The target is a bacterial protein containing a MalT-like TPR region, and the sequence here may be just one domain of it. The site is mostly helical, mixing aromatic and leucine side chains with charged ones, and has loop residues at its edge.

Target sequence: MARNNAERFYTPELYRLKGELLLQSNMVSTEEAEVCFRQALEIARKQQAKSLELRAALSVARLWQLQGKQEAARQILVATYRWFTEGFATLDLQDARALLEVLQ

The binder is a nanobody, numbered sequentially along its chain rather than by an antibody scheme.

Starting sequence: QVQLVESGGGSVQAGGSLRLSCVASGDTSNIAFYGWFRQAPGKEREGVAALYTPYGSTYYADSVKGRFTVSLDNAKNTVYLQMNSLKPEDTALYYCAAITRRSILDPKNPDFEYWGQGTQVTVSA

A model of the two together, with the target as the first chain:
Amino acid sequence: MARNNAERFYTPELYRLKGELLLQSNMVSTEEAEVCFRQALEIARKQQAKSLELRAALSVARLWQLQGKQEAARQILVATYRWFTEGFATLDLQDARALLEVLQ
Amino acid sequence: QVQLVESGGGSVQAGGSLRLSCVASGDTSNIAFYGWFRQAPGKEREGVAALYTPYGSTYYADSVKGRFTVSLDNAKNTVYLQMNSLKPEDTALYYCAAITRRSILDPKNPDFEYWGQGTQVTVSA
């Protein structure tokens, strides 16, 4: 079965954005938004799309931080952040480091 | 209710540059993502670049990173694809695509919904 990863590199970001839009609407529970962020995270992992995986983990961590779940937020973000060995000048990795410092 | 019209395609020698334009009209305030896709003869359509409108965040396929740049002029509702250091392998029909906030919220799998007719890019060796 041929893979067409180039056409679908954006899919995790679409699910992450769906979650963000649900939060902005105030029309549904934060549980539905979290489901979307986790879908984004899972798809990015399957695609080995490290930058999008981190971005999805950031969305989950920020939501959990707002809910007072600081240790869970830290754990999910650390697990993804520690996987990186390069690219630390990117905004996503800078944001991840900053959030981890707050979650200590 | 979004219409997309591409322009700027043409023929160029390898190493050259082209700038594609995509003018969006209709309900453009609800566009969340623009994408550029391409389809070479005998191949499946592939994603090239994408742009998230609220923050201007950009995404690129590995094959074009460092050579192509996507950008948006909100005042003109126009998304651009600057293509530098072109290779014969970049020869394809290039499509502009968009997804709206409503389409992202669709309970099924969100994906690009609106498509232009395409503009041809031909790169000679």

All structures and binding outcomes here are computed, not measured. Each design is compared with the baseline, the best design so far. The first baseline is the starting nanobody, which cannot be placed reliably on the target.

## Design 1: D111→S

What does D111→S do in the binder's CDR3 loop? Computed binding stays about level. Serine drops the negative charge while remaining small and polar, but the nanobody's placement is still uncertain. The swap is not kept.

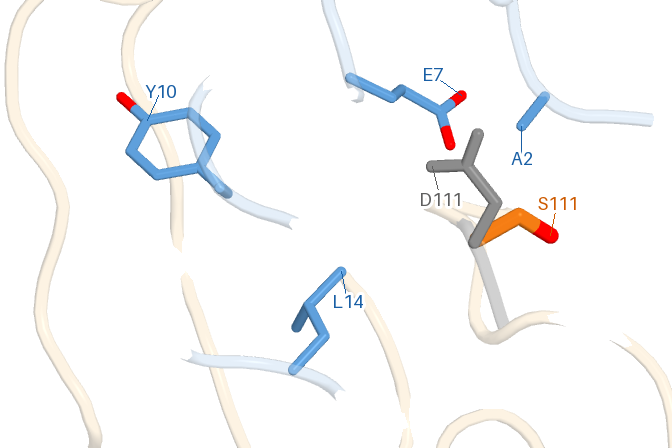
D111→S with target E7, Y10 and L14, showing the old side chain in gray, the new one in orange and target residues in blue. The close-ups each come from a single predicted structure, whose polar contacts are dashed; the description keeps to bonds found in a majority of the models.

## Design 2: D111→G

What if the side chain goes altogether, with D111→G? This is predicted to weaken binding, so the baseline stands. Glycine may loosen the loop, though there are no dependable contacts to check that against.

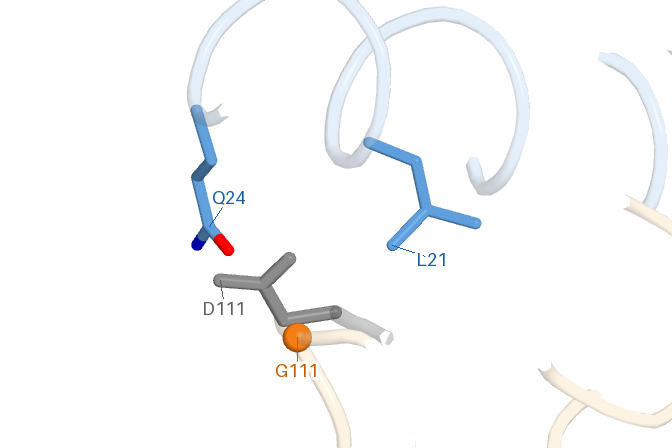
D111→G with target L21 and Q24, the old binder overlaid on the new pose.

## Design 3: P110→F

How does P110→F, one residue earlier in CDR3, compare? It is expected to leave affinity much the same. Trading proline's rigid ring for an aromatic one does not settle the nanobody's position, and P110 stays.

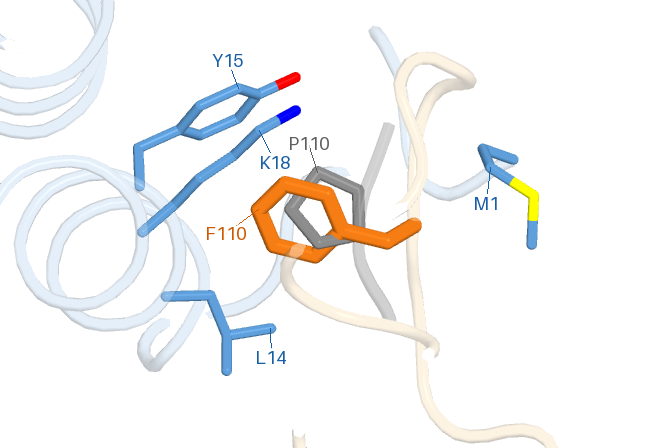
P110→F with target L14, Y15 and K18.

## Design 4: F33→Y + L105→N

What follows from F33→Y + L105→N, in CDR1 and CDR3? Computed binding goes down, and the pair is dropped. Both swaps make hydrophobic positions more polar, but either could be responsible, and the interface remains undefined.

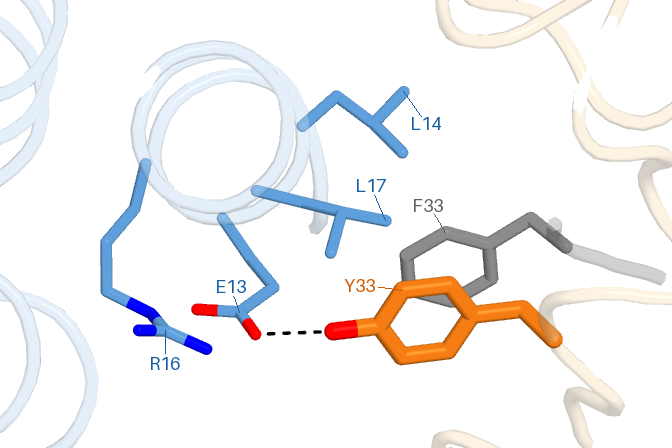
F33→Y, one of the two swaps, with target E13, L14, R16 and L17.

## Design 5: I99→T

What about I99→T, near the start of CDR3? The swap is expected to reduce affinity and is set aside. Threonine keeps isoleucine's branching but is smaller and more polar. No reliable contact explains the loss.

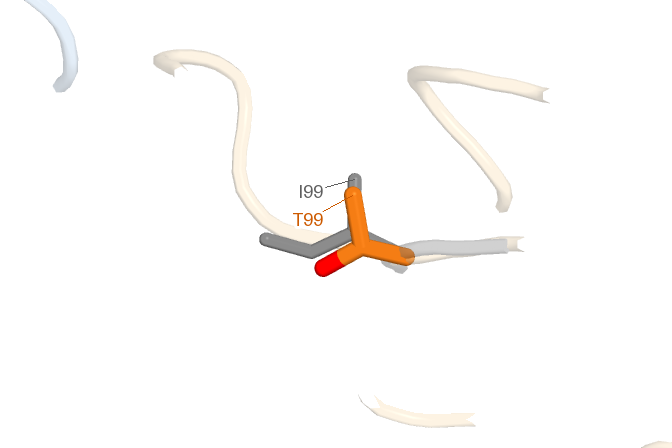
I99→T, the old binder overlaid on the new pose, with no target residue close enough to draw.

## Design 6: R101→H

Does R101→H in CDR3 make a difference? Predicted binding hardly moves. A long, positive side chain becomes a shorter, mostly neutral ring, and the placement is as doubtful as before. R101 remains.

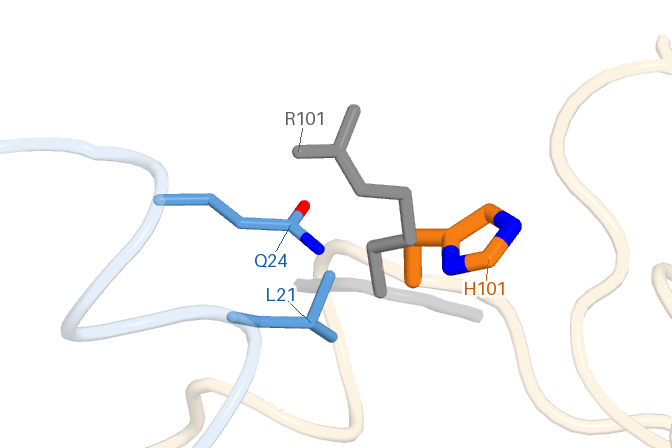
R101→H with target L21 and Q24.

## Design 7: D111→W

How does the binder take a large aromatic ring, with D111→W? Computed binding falls, and the swap is discarded. With serine tolerated and glycine not, position 111 may prefer a small polar side chain, though no trustworthy pose supports this.

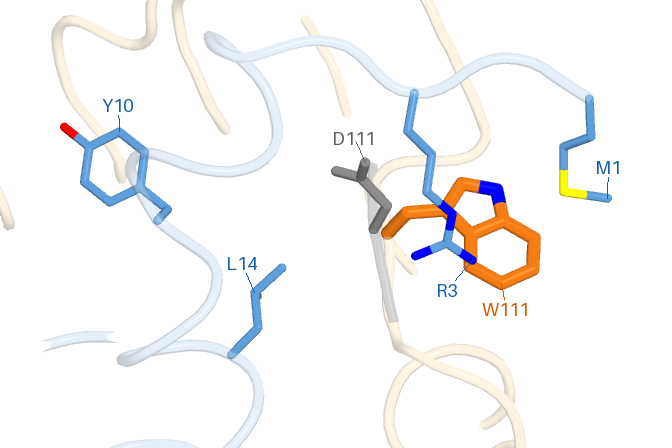
D111→W with target R3, Y10 and L14.

## Design 8: L105→W

What does the same ring do elsewhere in CDR3, with L105→W? It is predicted to weaken binding, so leucine stays. Tryptophan offers more hydrophobic surface but needs more room. The complex is too uncertain to show whether crowding is the cause.

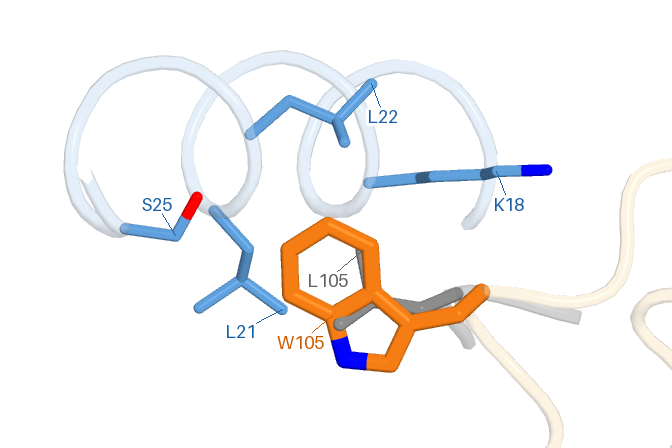
L105→W with target K18, L21 and L22.

## Design 9: L105→Y

And the smaller aromatic of L105→Y? This is also expected to reduce affinity and is not kept. The pose is still unresolved, but the variants so far suggest that position 105 suits leucine's aliphatic shape better than a ring or a polar group.

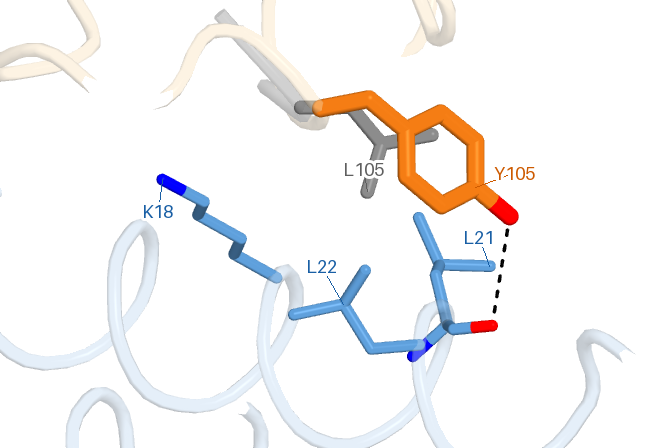
L105→Y with target K18, L21 and L22.

## Design 10: I104→L + D111→S

What comes of I104→L + D111→S, both in CDR3? Computed binding goes down, leaving the baseline unchanged. Since D111→S alone was about neutral, the cost may come from leucine or from the combination. There is no defined interface to settle it.

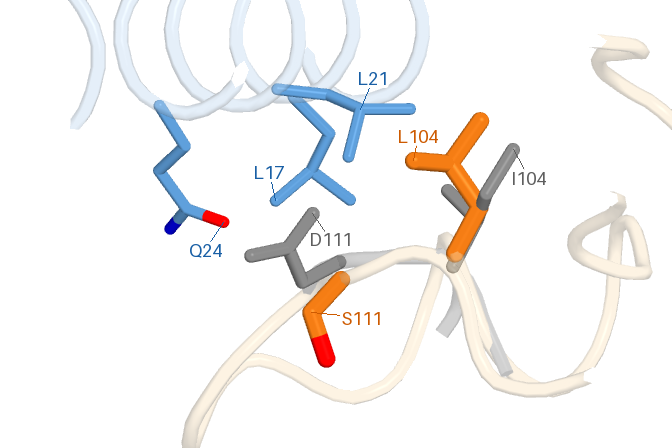
I104→L + D111→S with target L17, L21 and Q24, the old binder overlaid on the new pose.

## Design 11: I104→L + N109→D

What happens within CDR3 with I104→L + N109→D? The pair is predicted to strengthen binding and becomes the baseline.

The nanobody now has a credible position. Its L104 rests against target L21, a natural hydrophobic match. Its D109 lies against target Y15 and hydrogen-bonds to it, as a carboxylate readily does with a tyrosine hydroxyl. Design 10 suggests that L104 is not sufficient, but D109 is never tested alone, so the credit belongs to the pair.

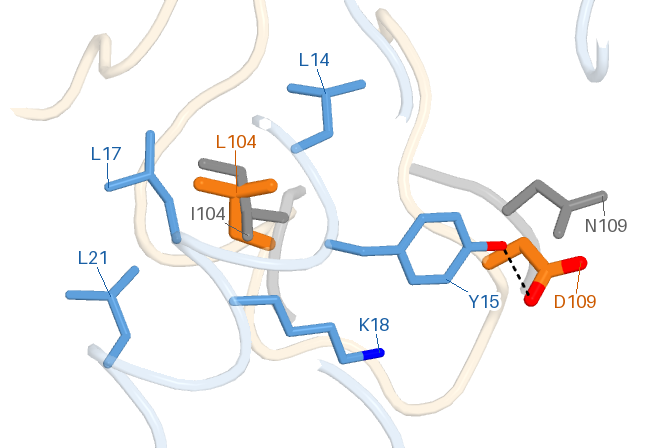
I104→L + N109→D with target L14, Y15, L17, K18 and L21.

## Design 12: D111→L

On this baseline, what does D111→L do? It is expected to reduce affinity, and D111 stays. The aspartate only grazes target Y10 and L14, yet with leucine the pose becomes unreliable again. Such light contact explains little, though the result fits a preference for a small polar residue here.

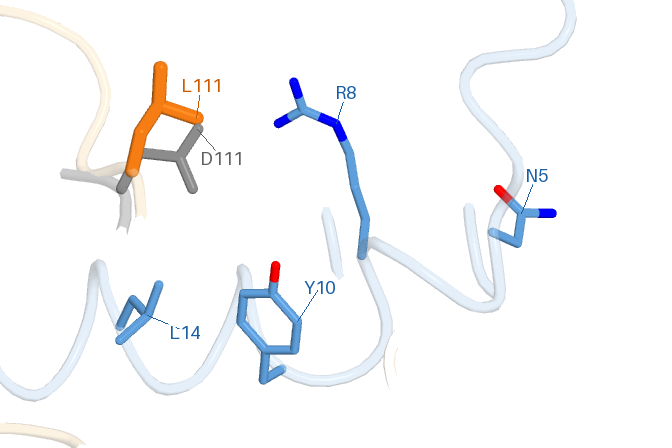
D111→L with target R8, Y10 and L14.

## Design 13: Y52→F + R101→F

How do the two phenylalanines of Y52→F + R101→F fare, in CDR2 and CDR3? Computed binding is essentially unchanged, and neither is adopted.

Binder position 52 still meets target L17, and position 101 still meets L21, so those contacts apparently need neither the hydroxyl nor the charge. Elsewhere, binder L104 shifts from target L21 to K18, and D109 loses its packing against Y15. Binder E44 also comes near the similarly charged target E7. The interface seems rearranged with no net benefit.

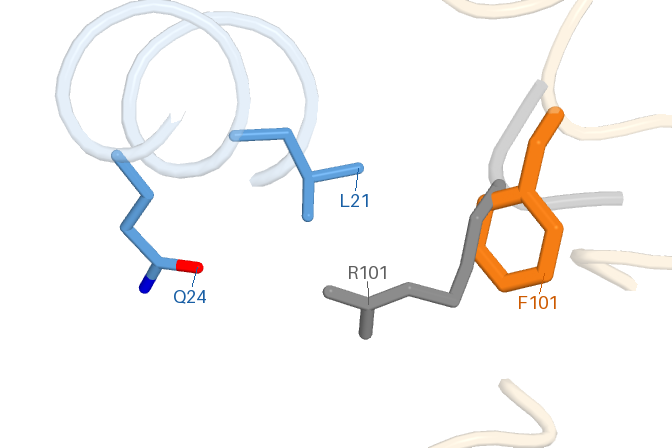
R101→F, one of the two swaps, with target L21 and Q24.

## Design 14: Y52→L

What if CDR2 loses that ring, with Y52→L? Computed binding goes up, and this is the new baseline.

Leucine keeps tyrosine's contact with target L17. Around it, binder L104 gains contact with L17 while F33 loses it, and binder Y59 forms a hydrogen bond to target R55. A smaller hydrophobic side chain may let the neighbouring loops settle better, something the phenylalanine in design 13 would not offer.

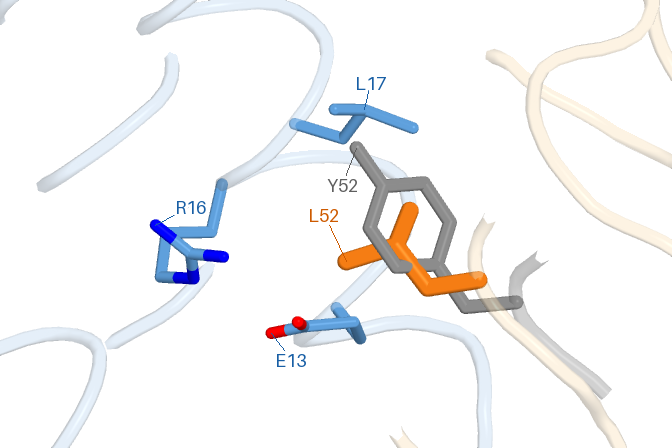
Y52→L with target E13, R16 and L17.

## Design 15: F33→A + S57→G

What is the effect of trimming CDR1 and CDR2 with F33→A + S57→G? The pair is expected to enhance affinity, and both swaps carry forward.

Binder F33 lay against target Y10, E13 and L14, whereas alanine just brushes Y10 and L14. Binder S57 only skimmed target R55, whereas G57 makes a backbone hydrogen bond to target Y10.

The framework shifts too. Binder F37 moves from target Y10 to F9, R45 forms a salt bridge with target E7, and G47 hydrogen-bonds backbone to backbone with target A6. Binder Y59 gives up its hydrogen bond and packing with target E13. Less bulk probably lets the nanobody seat more closely, though the two swaps cannot be judged separately.

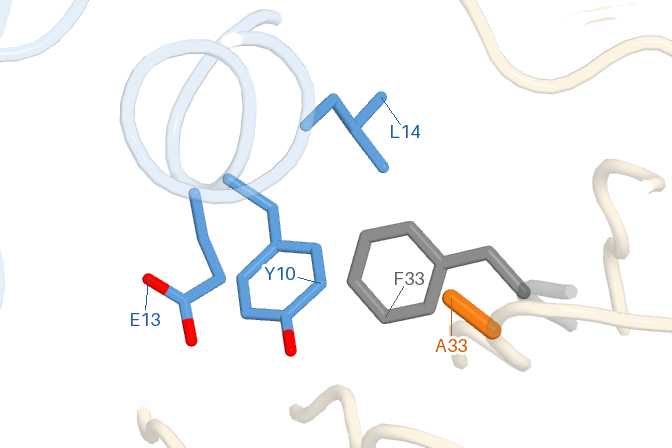
F33→A, one of the two swaps, with target Y10, E13 and L14.

## Design 16: L104→I + L105→W

Back in CDR3, what does L104→I + L105→W bring? It is predicted to weaken binding sharply, and the baseline stands.

Binder L104 sat against target L14, L17 and L21, and L105 against L21 and L22. After the swaps, the nanobody has no dependable placement. This leucine-rich patch may tolerate neither branching close to the backbone nor a bulky ring. Tryptophan was also unfavorable in design 8, but its share of this loss is unknown.

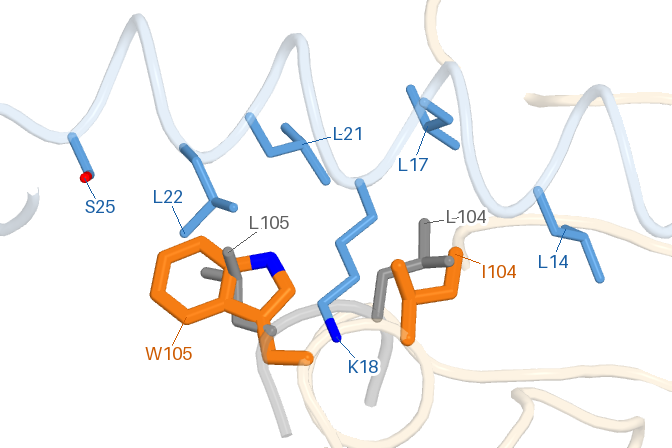
L104→I + L105→W with target L14, L17, L21 and L22.

## Design 17: Y55→R

What does a positive charge do in CDR2, with Y55→R? The swap is predicted to strengthen binding and is kept.

Neither tyrosine nor arginine holds a lasting contact with the target. Elsewhere, binder E44 loses a hydrogen bond to target N4, and binder D111 loses a salt bridge with target R3. The contacts do not explain the gain.

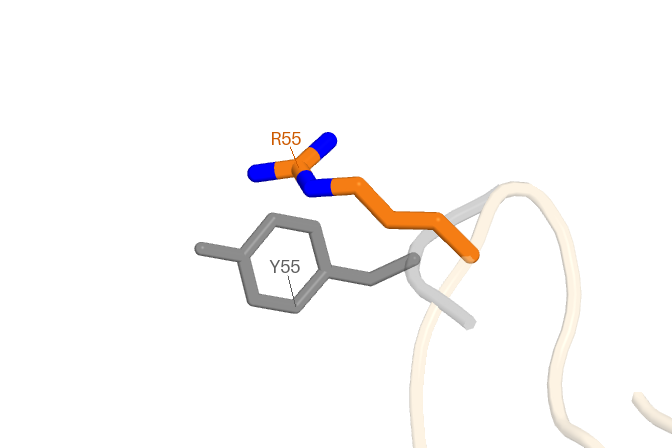
Y55→R, with no target residue close enough to draw.

## What this target wants

Design 17 is the best overall, carrying F33→A + Y52→L + Y55→R + S57→G + I104→L + N109→D. Its computed binding is far stronger than the starting nanobody's, and its interface is predicted with confidence.

Final sequence: QVQLVESGGGSVQAGGSLRLSCVASGDTSNIAAYGWFRQAPGKEREGVAALLTPRGGTYYADSVKGRFTVSLDNAKNTVYLQMNSLKPEDTALYYCAAITRRSLLDPKDPDFEYWGQGTQVTVSA

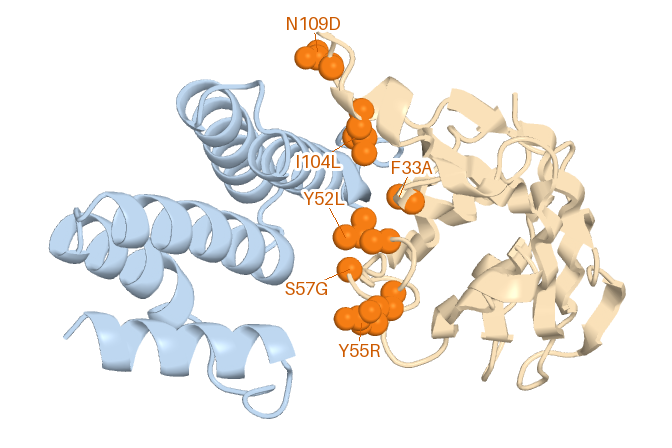
The final complex, with the target in pale blue, the binder in pale orange and side chains that differ from the start as orange spheres.

The predictions favor leucines at binder positions 104 and 105, covering target L14, L17, L21 and L22. Around them, binder R101 meets target L21, P110 meets L14 and Y15, and F112 meets Y10 and L14. Polar contacts border this patch: the acidic D109 hydrogen-bonds to target Y15, and the backbones of D106 and K108 bond to target K18.

Near target F9 and Y10, the predictions favor compact residues at binder positions 33, 52 and 57, alongside packing from A50 and the aromatic F37 and Y59. The final L52 lies against target Y10 and E13. Backbone hydrogen bonds join binder G57 to target Y10 and R55, T58 to target R55, and G47 to target A6, while the positive framework residue R45 pairs with target E7. Arginine at binder position 55 is favored for reasons that remain unclear.

The predictions disfavor aromatic rings at binder position 105, glycine or large hydrophobic residues at 111, and threonine at 99. Overall, they favor a close fit of modest side chains over added bulk.